This site on XseB, an archaeal protein, asks a binder to solve two chemical problems at once. An acidic N-terminal loop offers carboxylates and exposed backbone that need hydrogen-bond partners, while the neighbouring helices mix hydrophobic side chains with charges of both signs. The binder is an antibody Fv, with a heavy chain (HC) and a light chain (LC). All structures and binding outcomes here are predictions, with no measurements behind them.

Target sequence: MMEADEMTFEESLRTLEQLVNELEMGNLELDRALEIYERAIALRDHCRKILDECDRRVRKMIETSEGIKKEDLIID

Starting design: VH: EVQLVESGGGLVQPGGSLRLSCAASGFTLSKTAIHWVRQAPGKGLEWVASISVDRGRQSYADSVKGRFTISADTSKNTAYLQMNSLRAEDTAVYYCAREVGFALGYWGQGTLVTVSS VL: DIQMTQSPSSLSASVGDRVTITCRASQSIIDFLAWYQQKPGKAPKLLIYSADSLRSGVPSRFSGSRSGTDFTLTISSLQPEDFATYYCQQGYWRTGTFGQGTKVEIK

Structure prediction before any mutation:
Amino acid sequence: MMEADEMTFEESLRTLEQLVNELEMGNLELDRALEIYERAIALRDHCRKILDECDRRVRKMIETSEGIKKEDLIID
Amino acid sequence: EVQLVESGGGLVQPGGSLRLSCAASGFTLSKTAIHWVRQAPGKGLEWVASISVDRGRQSYADSVKGRFTISADTSKNTAYLQMNSLRAEDTAVYYCAREVGFALGYWGQGTLVTVSS
Amino acid sequence: DIQMTQSPSSLSASVGDRVTITCRASQSIIDFLAWYQQKPGKAPKLLIYSADSLRSGVPSRFSGSRSGTDFTLTISSLQPEDFATYYCQQGYWRTGTFGQGTKVEIK
Repeated sequence: MMEADEMTFEESLRTLEQLVNELEMGNLELDRALEIYERAIALRDHCRKILDECDRRVRKMIETSEGIKKEDLIID
Repeated sequence: EVQLVESGGGLVQPGGSLRLSCAASGFTLSKTAIHWVRQAPGKGLEWVASISVDRGRQSYADSVKGRFTISADTSKNTAYLQMNSLRAEDTAVYYCAREVGFALGYWGQGTLVTVSS
Repeated sequence: DIQMTQSPSSLSASVGDRVTITCRASQSIIDFLAWYQQKPGKAPKLLIYSADSLRSGVPSRFSGSRSGTDFTLTISSLQPEDFATYYCQQGYWRTGTFGQGTKVEIK
């Protein structure tokens, strides 16, 4: 489950990049590294949800546009 | 709508026990972290405990470790704080809160716990 | 433990004033800092998360900033409904430490 709920994609990505940088520095105690890793996974999953929702909305817009065009041709 | 409703507060003697409930609605409790935060009369906020059901994690403030237990019943969409060996300094309003954006975005109204001899 | 040192502990201000509240973390917390508003008898309300991200529905007169381990909450033009106590909280480490609070009072 996501603790990143309500964050924008850009906010989430920015924060994720910062967390990855912390992990790559390699100077963290194990407990802290695990906490950062878990937060990074939550942010990744949140970003994925946003992308999936965007894809679904684009597909719906295309379907609606195609339906409107077909209806206009039939009526006229 | 997201709602958190605390219950179970009351007057208890030192050394006694209480169990607080946090009934959640408008979201699935197992998919988020739930926190307990307390506030003694006239004082600031103090974080007490948290649970993340999906991660299987519980965390506690040092002041309550070994005495308090946070848990969740996902079938009832409810979190609990079992408080044992209560002390006068545990007197506070206890809030449950849902984590959002790594902060506490939704709060209940609070339930008062008074520990007095 | 990460300690959050909040200042001032109280301040008096007038409607229309610019108000600045500071919170310092005892070690790096990256951007994991939140600001809350609390009115007497009410639960706290989240204003800002991730140091500078304004929560949906919070007026734009509220803003947050970070410089290293120093974090600032600013109210650009204080309104009557802004007289309250404000808290910072780190969300970096799972123990969730709060600052001691800043009471903003009417002058």

Numbering runs sequentially along each chain rather than by an antibody scheme. Each trial is compared with the parent sequence, the best design up to that point.

Problem 1. Consider HC D54E, where the aspartate hydrogen-bonds to the backbone of target Met1. Does it raise, lower, or preserve predicted binding?

Solution. It preserves it, and the parent sequence stays. The longer glutamate finds no steady partner, and LC Arg94 loses its salt bridge to target Glu35. Neither lost contact appears essential.

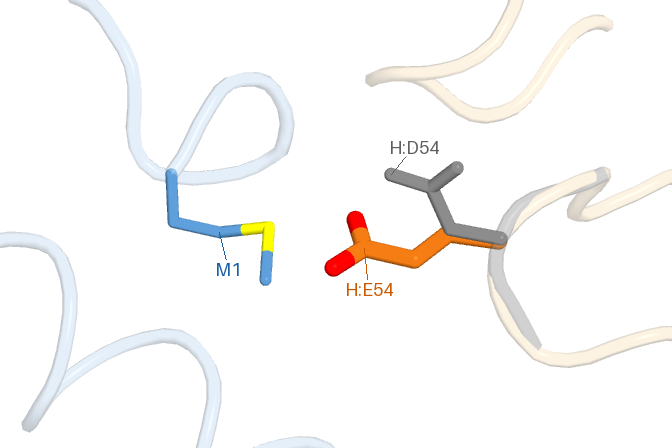
HC D54E beside target Met1, with the old side chain gray, the new one orange and the target blue. These views use one predicted model apiece and draw its polar contacts as dashes; the text counts only contacts that most of the models share.

Problem 2. HC Thr32 only grazes target Met2. If HC T32V were made, would you predict a stronger or weaker binder?

Solution. Stronger, and the change is carried forward. Valine brushes target Glu3 and Asp5, while HC Arg57 stops packing against target Glu38. These contacts do not explain the gain; replacing a hydroxyl with a methyl may help CDR-H1 settle.

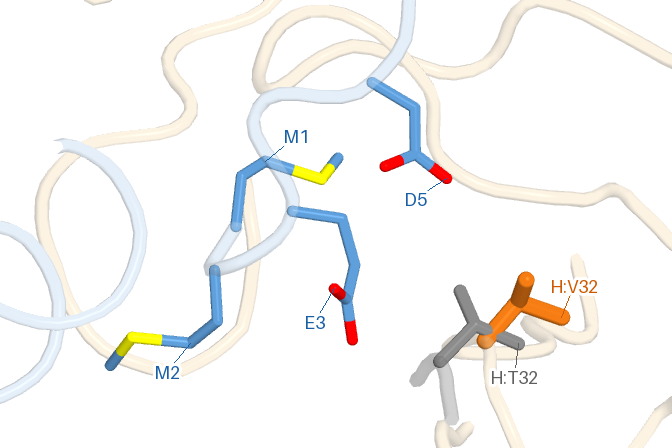
HC T32V near target Met1, Met2, Glu3 and Asp5.

Problem 3. HC His35 rests on target Met1, LC Tyr49 lies against target Met7 and Glu11, and both LC Tyr49 and LC Ser53 hydrogen-bond to that glutamate. What is the expected effect of HC H35R with LC Y49F/S53K?

Solution. Essentially no effect on binding is expected, so the parent sequence stands. Both hydrogen bonds go, although LC Phe49 packs against target Glu6 and Met7, and LC Lys53 against target Glu11. HC Arg35 and LC Lys53 approach like charges, target Arg39 and Arg14 respectively. Gains elsewhere, including HC Phe102 against target Ala42, may offset these costs.

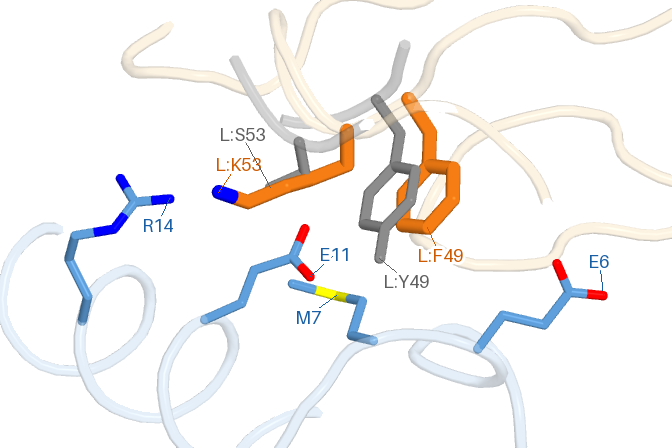
LC Y49F/S53K with target Glu6, Met7, Glu11 and Arg14.

Problem 4. Consider HC G101R/Y106R with LC Y92M. HC Gly101 pairs backbone to backbone with target Glu3 and Asp5, and HC Tyr106 hydrogen-bonds to target Glu6. LC Tyr92 touches target Ile36 and bonds through its backbone to target Arg39. Is predicted binding raised, lowered, or preserved?

Solution. Lowered, and the changes are dropped. HC Arg101 and Arg106 form salt bridges to target Glu11 and Asp5 respectively, and LC Met92 keeps the tyrosine's contacts while adding target Glu22. However, the binder shifts, the glycine's backbone pairing disappears, and HC Phe102 loses its hold on target Glu3. New salt bridges probably cannot repay that disruption, though no single change can be blamed.

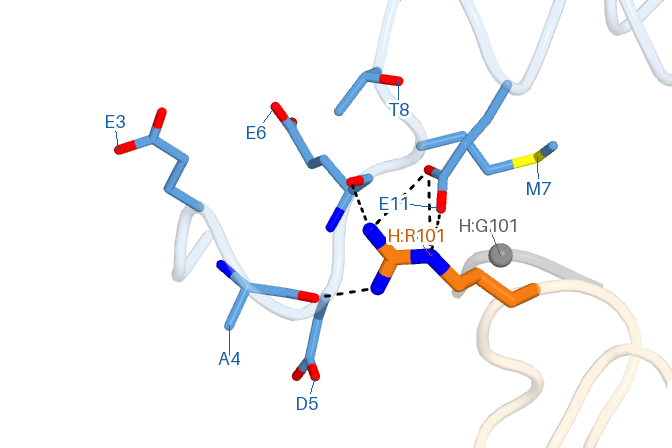
HC G101R with the target stretch from Glu3 to Thr8, and Glu11.

Problem 5. HC Ala33 grazes target Glu3. HC Glu99 lies against target Met1 and Glu3 and bonds to the loop's backbone, while HC Gly101 pairs with target Glu3 and Asp5. Would you predict HC A33S/E99S/G101A to give a stronger or weaker binder?

Solution. Stronger, and all three changes enter the parent sequence. Both serines hydrogen-bond to target Glu3. HC Ala101 keeps the backbone pairing and adds packing against target Met7. Elsewhere, HC Lys31 meets target Met2 and HC Arg57 bridges to target Glu35. Offering an acidic residue hydroxyls instead of another carboxylate plausibly helps, as may the added methyl, but their shares cannot be separated.

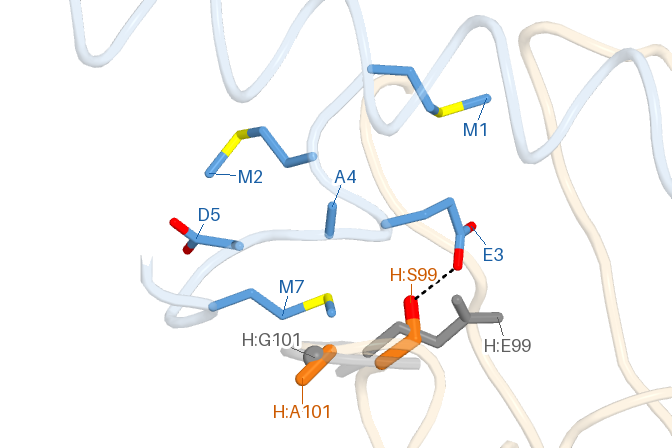
HC E99S/G101A with target Met1 through Asp5, and Met7.

Problem 6. HC Arg55 lies against target Met1 and Glu38, forming a salt bridge with the latter. In brief, what is the expected effect of HC R55Y?

Solution. It is expected to diminish binding, so arginine stays. Tyrosine makes no lasting contact, and HC Arg57 loses its bridge to target Glu35. The likely cost is losing packing and charge pairing together, with nothing gained in return.

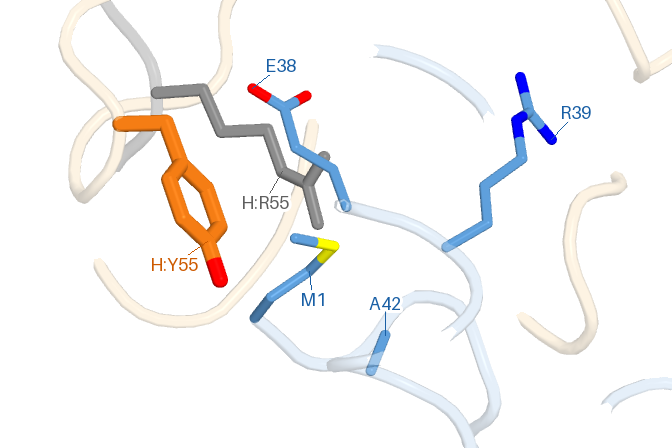
HC R55Y with target Met1, Glu38, Arg39 and Ala42.

Problem 7. Consider LC I30L/G91S. The isoleucine packs against target Gln18 and Glu22, and the glycine backbone hydrogen-bonds to target Arg39. Does the pair raise, lower, or preserve predicted binding?

Solution. It raises it, and both changes are kept. LC Leu30 retains only the contact with target Glu22, and LC Ser91 makes the same backbone bond as before. No new contact accounts for the improvement, which might instead reflect better-supported LC loops.

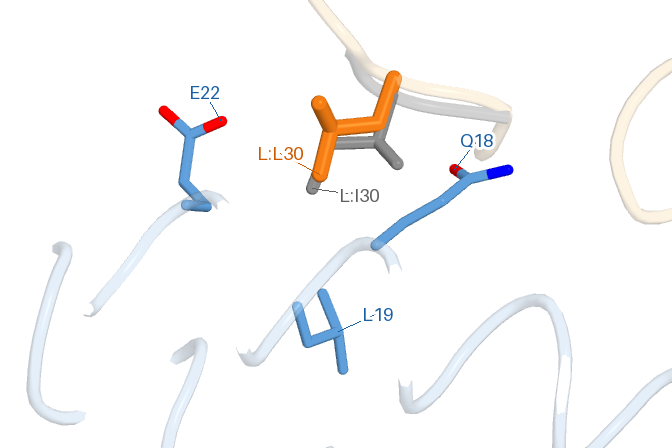
LC I30L with target Gln18, Leu19 and Glu22.

Problem 8. HC Ser52 lightly touches target Met1. If HC S52N were made, would the modelled binder be stronger or weaker?

Solution. Neither; it is comparable, and serine stays. Asparagine only skims target Glu3, apparently trading one marginal contact for another.

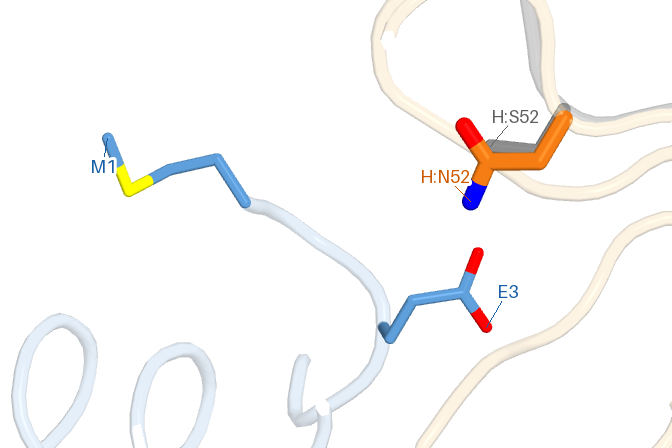
HC S52N with target Met1 and Glu3.

Problem 9. In the current parent sequence, HC Lys31 has no steady target partner. What effect on binding is expected from HC K31D?

Solution. Essentially none, and the change is not kept. Aspartate packs against target Met2 and pairs with its backbone. Contacts so near a chain end may be too mobile to contribute much.

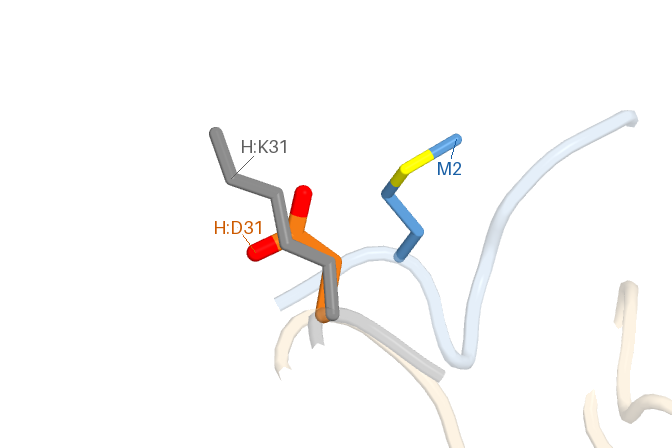
HC K31D beside target Met2.

Problem 10. Consider HC R55Y with LC W93S. The arginine contacts target Met1 and Glu38, and the tryptophan covers target Asp31, Arg32 and Glu35. Is predicted binding raised, lowered, or preserved?

Solution. Preserved, with the parent sequence unchanged. This time HC Tyr55 packs against target Met1 and Glu38, and LC Arg94 takes up a salt bridge to that glutamate. LC Ser93 makes only glancing contacts, HC Arg57 lets go of target Glu35, and LC Leu30 leaves target Glu22. Removing the bulky indole may permit a rearrangement that compensates for the missing arginine.

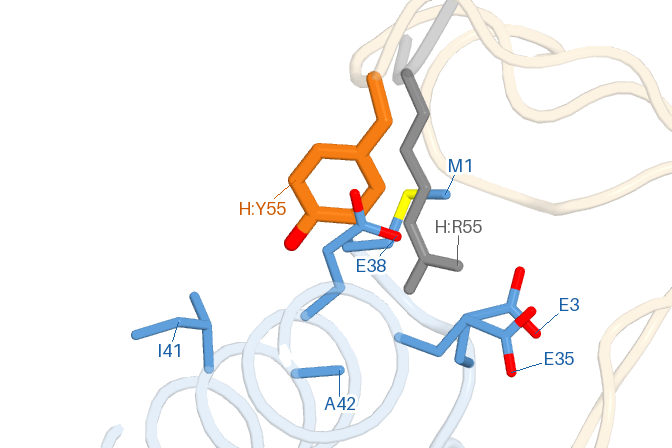
HC R55Y with target Met1, Glu3, Glu35, Glu38, Ile41 and Ala42.

Problem 11. HC Lys31, HC Asp54 and LC Thr95 all lack steady target contacts. Would you predict a stronger or weaker binder from HC K31D/D54K with LC T95L?

Solution. Neither, so the parent sequence stands. HC Asp31 brushes target Glu3, and the other two remain unengaged. HC Arg55 and Arg57 lose bridges to target Glu38 and Glu35 respectively, while HC Ser99 reaches target Met1 and LC Gln27 bonds to target Arg32. These indirect losses and gains may cancel.

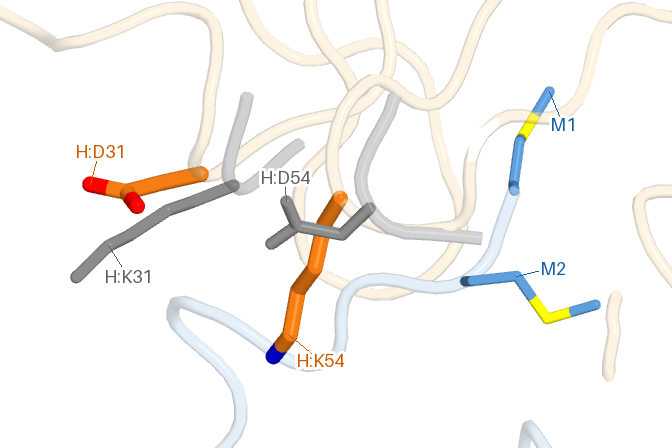
HC K31D/D54K with target Met1 and Met2.

Problem 12. LC Asp52 forms a salt bridge with target Arg14, and LC Arg55 with target Glu6. LC Tyr92 lies against target Arg32 and Ile36, its backbone bonded to target Arg39. What is the expected effect of LC D52K/R55E/Y92D?

Solution. Binding is expected to diminish, and the changes are discarded. Both bridges vanish: LC Lys52 has no partner, and LC Glu55 faces the like charge of target Glu6. LC Asp92 gains a bridge to target Arg32 but gives up the ring's packing. HC Arg55 also switches from target Glu38 to Glu3. Repulsion and lost packing are plausible causes, though this trial isolates neither.

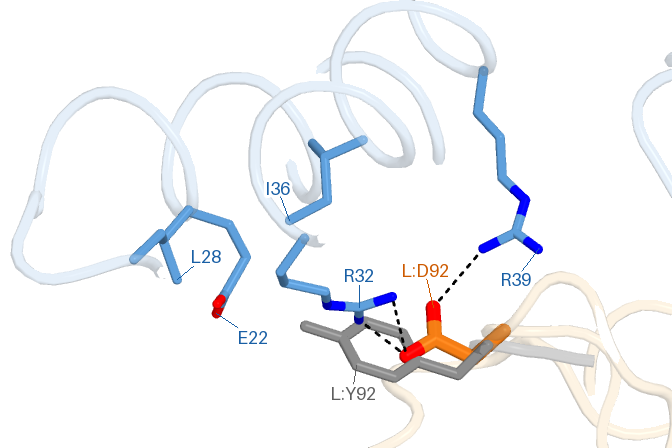
LC Y92D with target Glu22, Leu28, Arg32, Ile36 and Arg39.

Problem 13. Consider HC K31D/D54K alone, replacing two residues with no firm target contact. Does it raise, lower, or preserve predicted binding?

Solution. It preserves it, and neither change is adopted. HC Asp31 again grazes target Glu3, and HC Lys54 stays free. Nearby, HC Arg55 gains a bridge to target Glu3 as HC Arg57 loses one to target Glu35. Charge at the two changed positions seems to matter little.

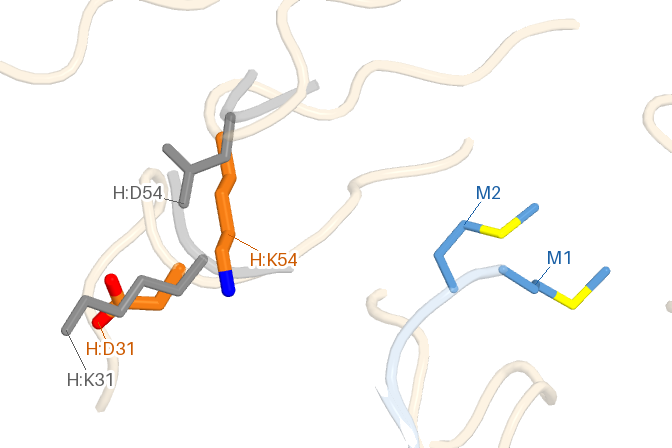
HC K31D/D54K near target Met1 and Met2.

Problem 14. HC Ser33 now only brushes target Glu3, while HC Arg57 bridges to target Glu35 and Glu38. If HC S33R/R57H were made, would you predict a stronger or weaker binder?

Solution. Neither; the parent sequence is retained. HC Arg33 packs against target Glu3 and forms a salt bridge with it, whereas HC His57 disengages. Charge pairing gained at one position may balance that lost at the other.

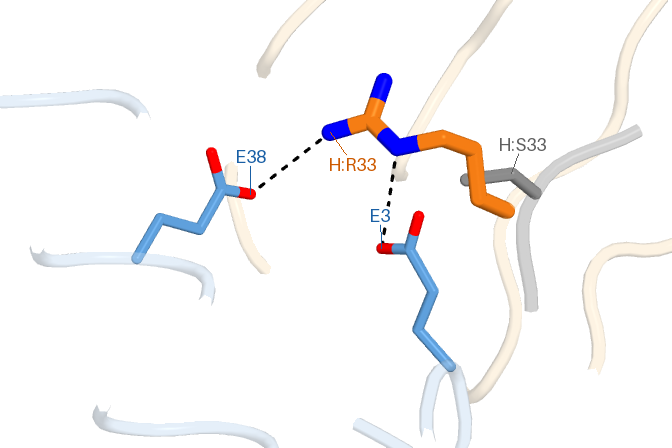
HC S33R with target Glu3 and Glu38.

Problem 15. HC Tyr106 hydrogen-bonds to target Glu6, LC Ser50 skims target Met7, Arg14 and Thr15, and LC Asp52 bridges to target Arg14. What is the expected effect of HC Y106F with LC S50A/D52T?

Solution. No appreciable effect on binding is expected, and the changes are not kept. HC Phe106 scarcely reaches target Glu6, and neither new LC residue holds a contact. The lost polar interactions may be worth little because water can replace them.

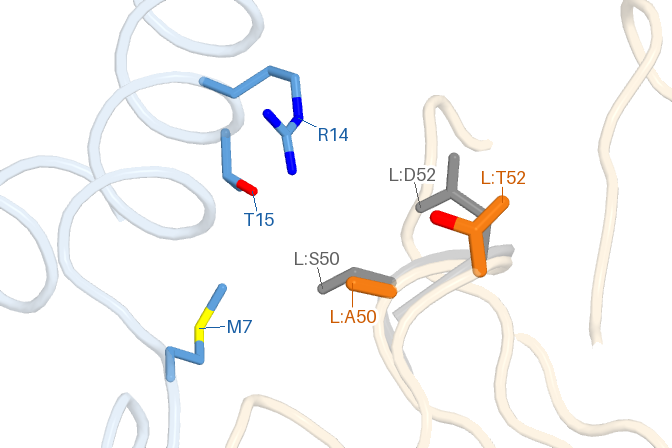
LC S50A/D52T with target Met7, Arg14 and Thr15.

The best design is the parent sequence from trial 7, carrying HC T32V/A33S/E99S/G101A and LC I30L/G91S. It is predicted to bind far better than the starting design, with moderate confidence in the modelled interface.

Final design: VH: EVQLVESGGGLVQPGGSLRLSCAASGFTLSKVSIHWVRQAPGKGLEWVASISVDRGRQSYADSVKGRFTISADTSKNTAYLQMNSLRAEDTAVYYCARSVAFALGYWGQGTLVTVSS VL: DIQMTQSPSSLSASVGDRVTITCRASQSILDFLAWYQQKPGKAPKLLIYSADSLRSGVPSRFSGSRSGTDFTLTISSLQPEDFATYYCQQSYWRTGTFGQGTKVEIK

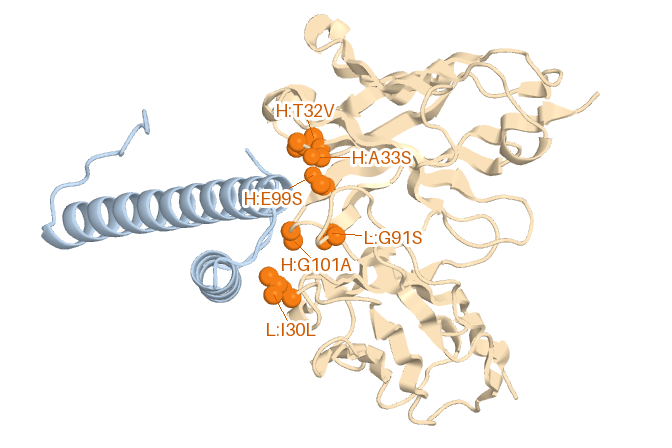
The final complex, with the target pale blue, the binder pale orange and side chains that differ from the start as orange spheres.

The predictions favor a binder that pairs CDR-H3 with the backbone of the target's acidic loop. A small HC Ala101 does this while touching target Met7, and aromatic HC Phe102 spans the loop and target Arg39 and Leu43. Small polar residues at HC 33 and 99 are favored together with that alanine. HC Val32 and the LC Leu30/Ser91 pair also help, for reasons the contacts leave open.

Around this centre, the models favor aromatics at LC 32, 49 and 92 against the helices, and arginines at HC 55, HC 98 and LC 55 facing target Glu38, Asp5 and Glu6 respectively, although LC 32, HC 98 and HC 102 are never varied. Charge reversals at HC 31 and 54 offer little. The predictions argue against combinations that disturb the backbone pairing, or that set an acid beside target Glu6 while stripping aromatic packing, and against giving up the contacts of HC Arg55 without compensation.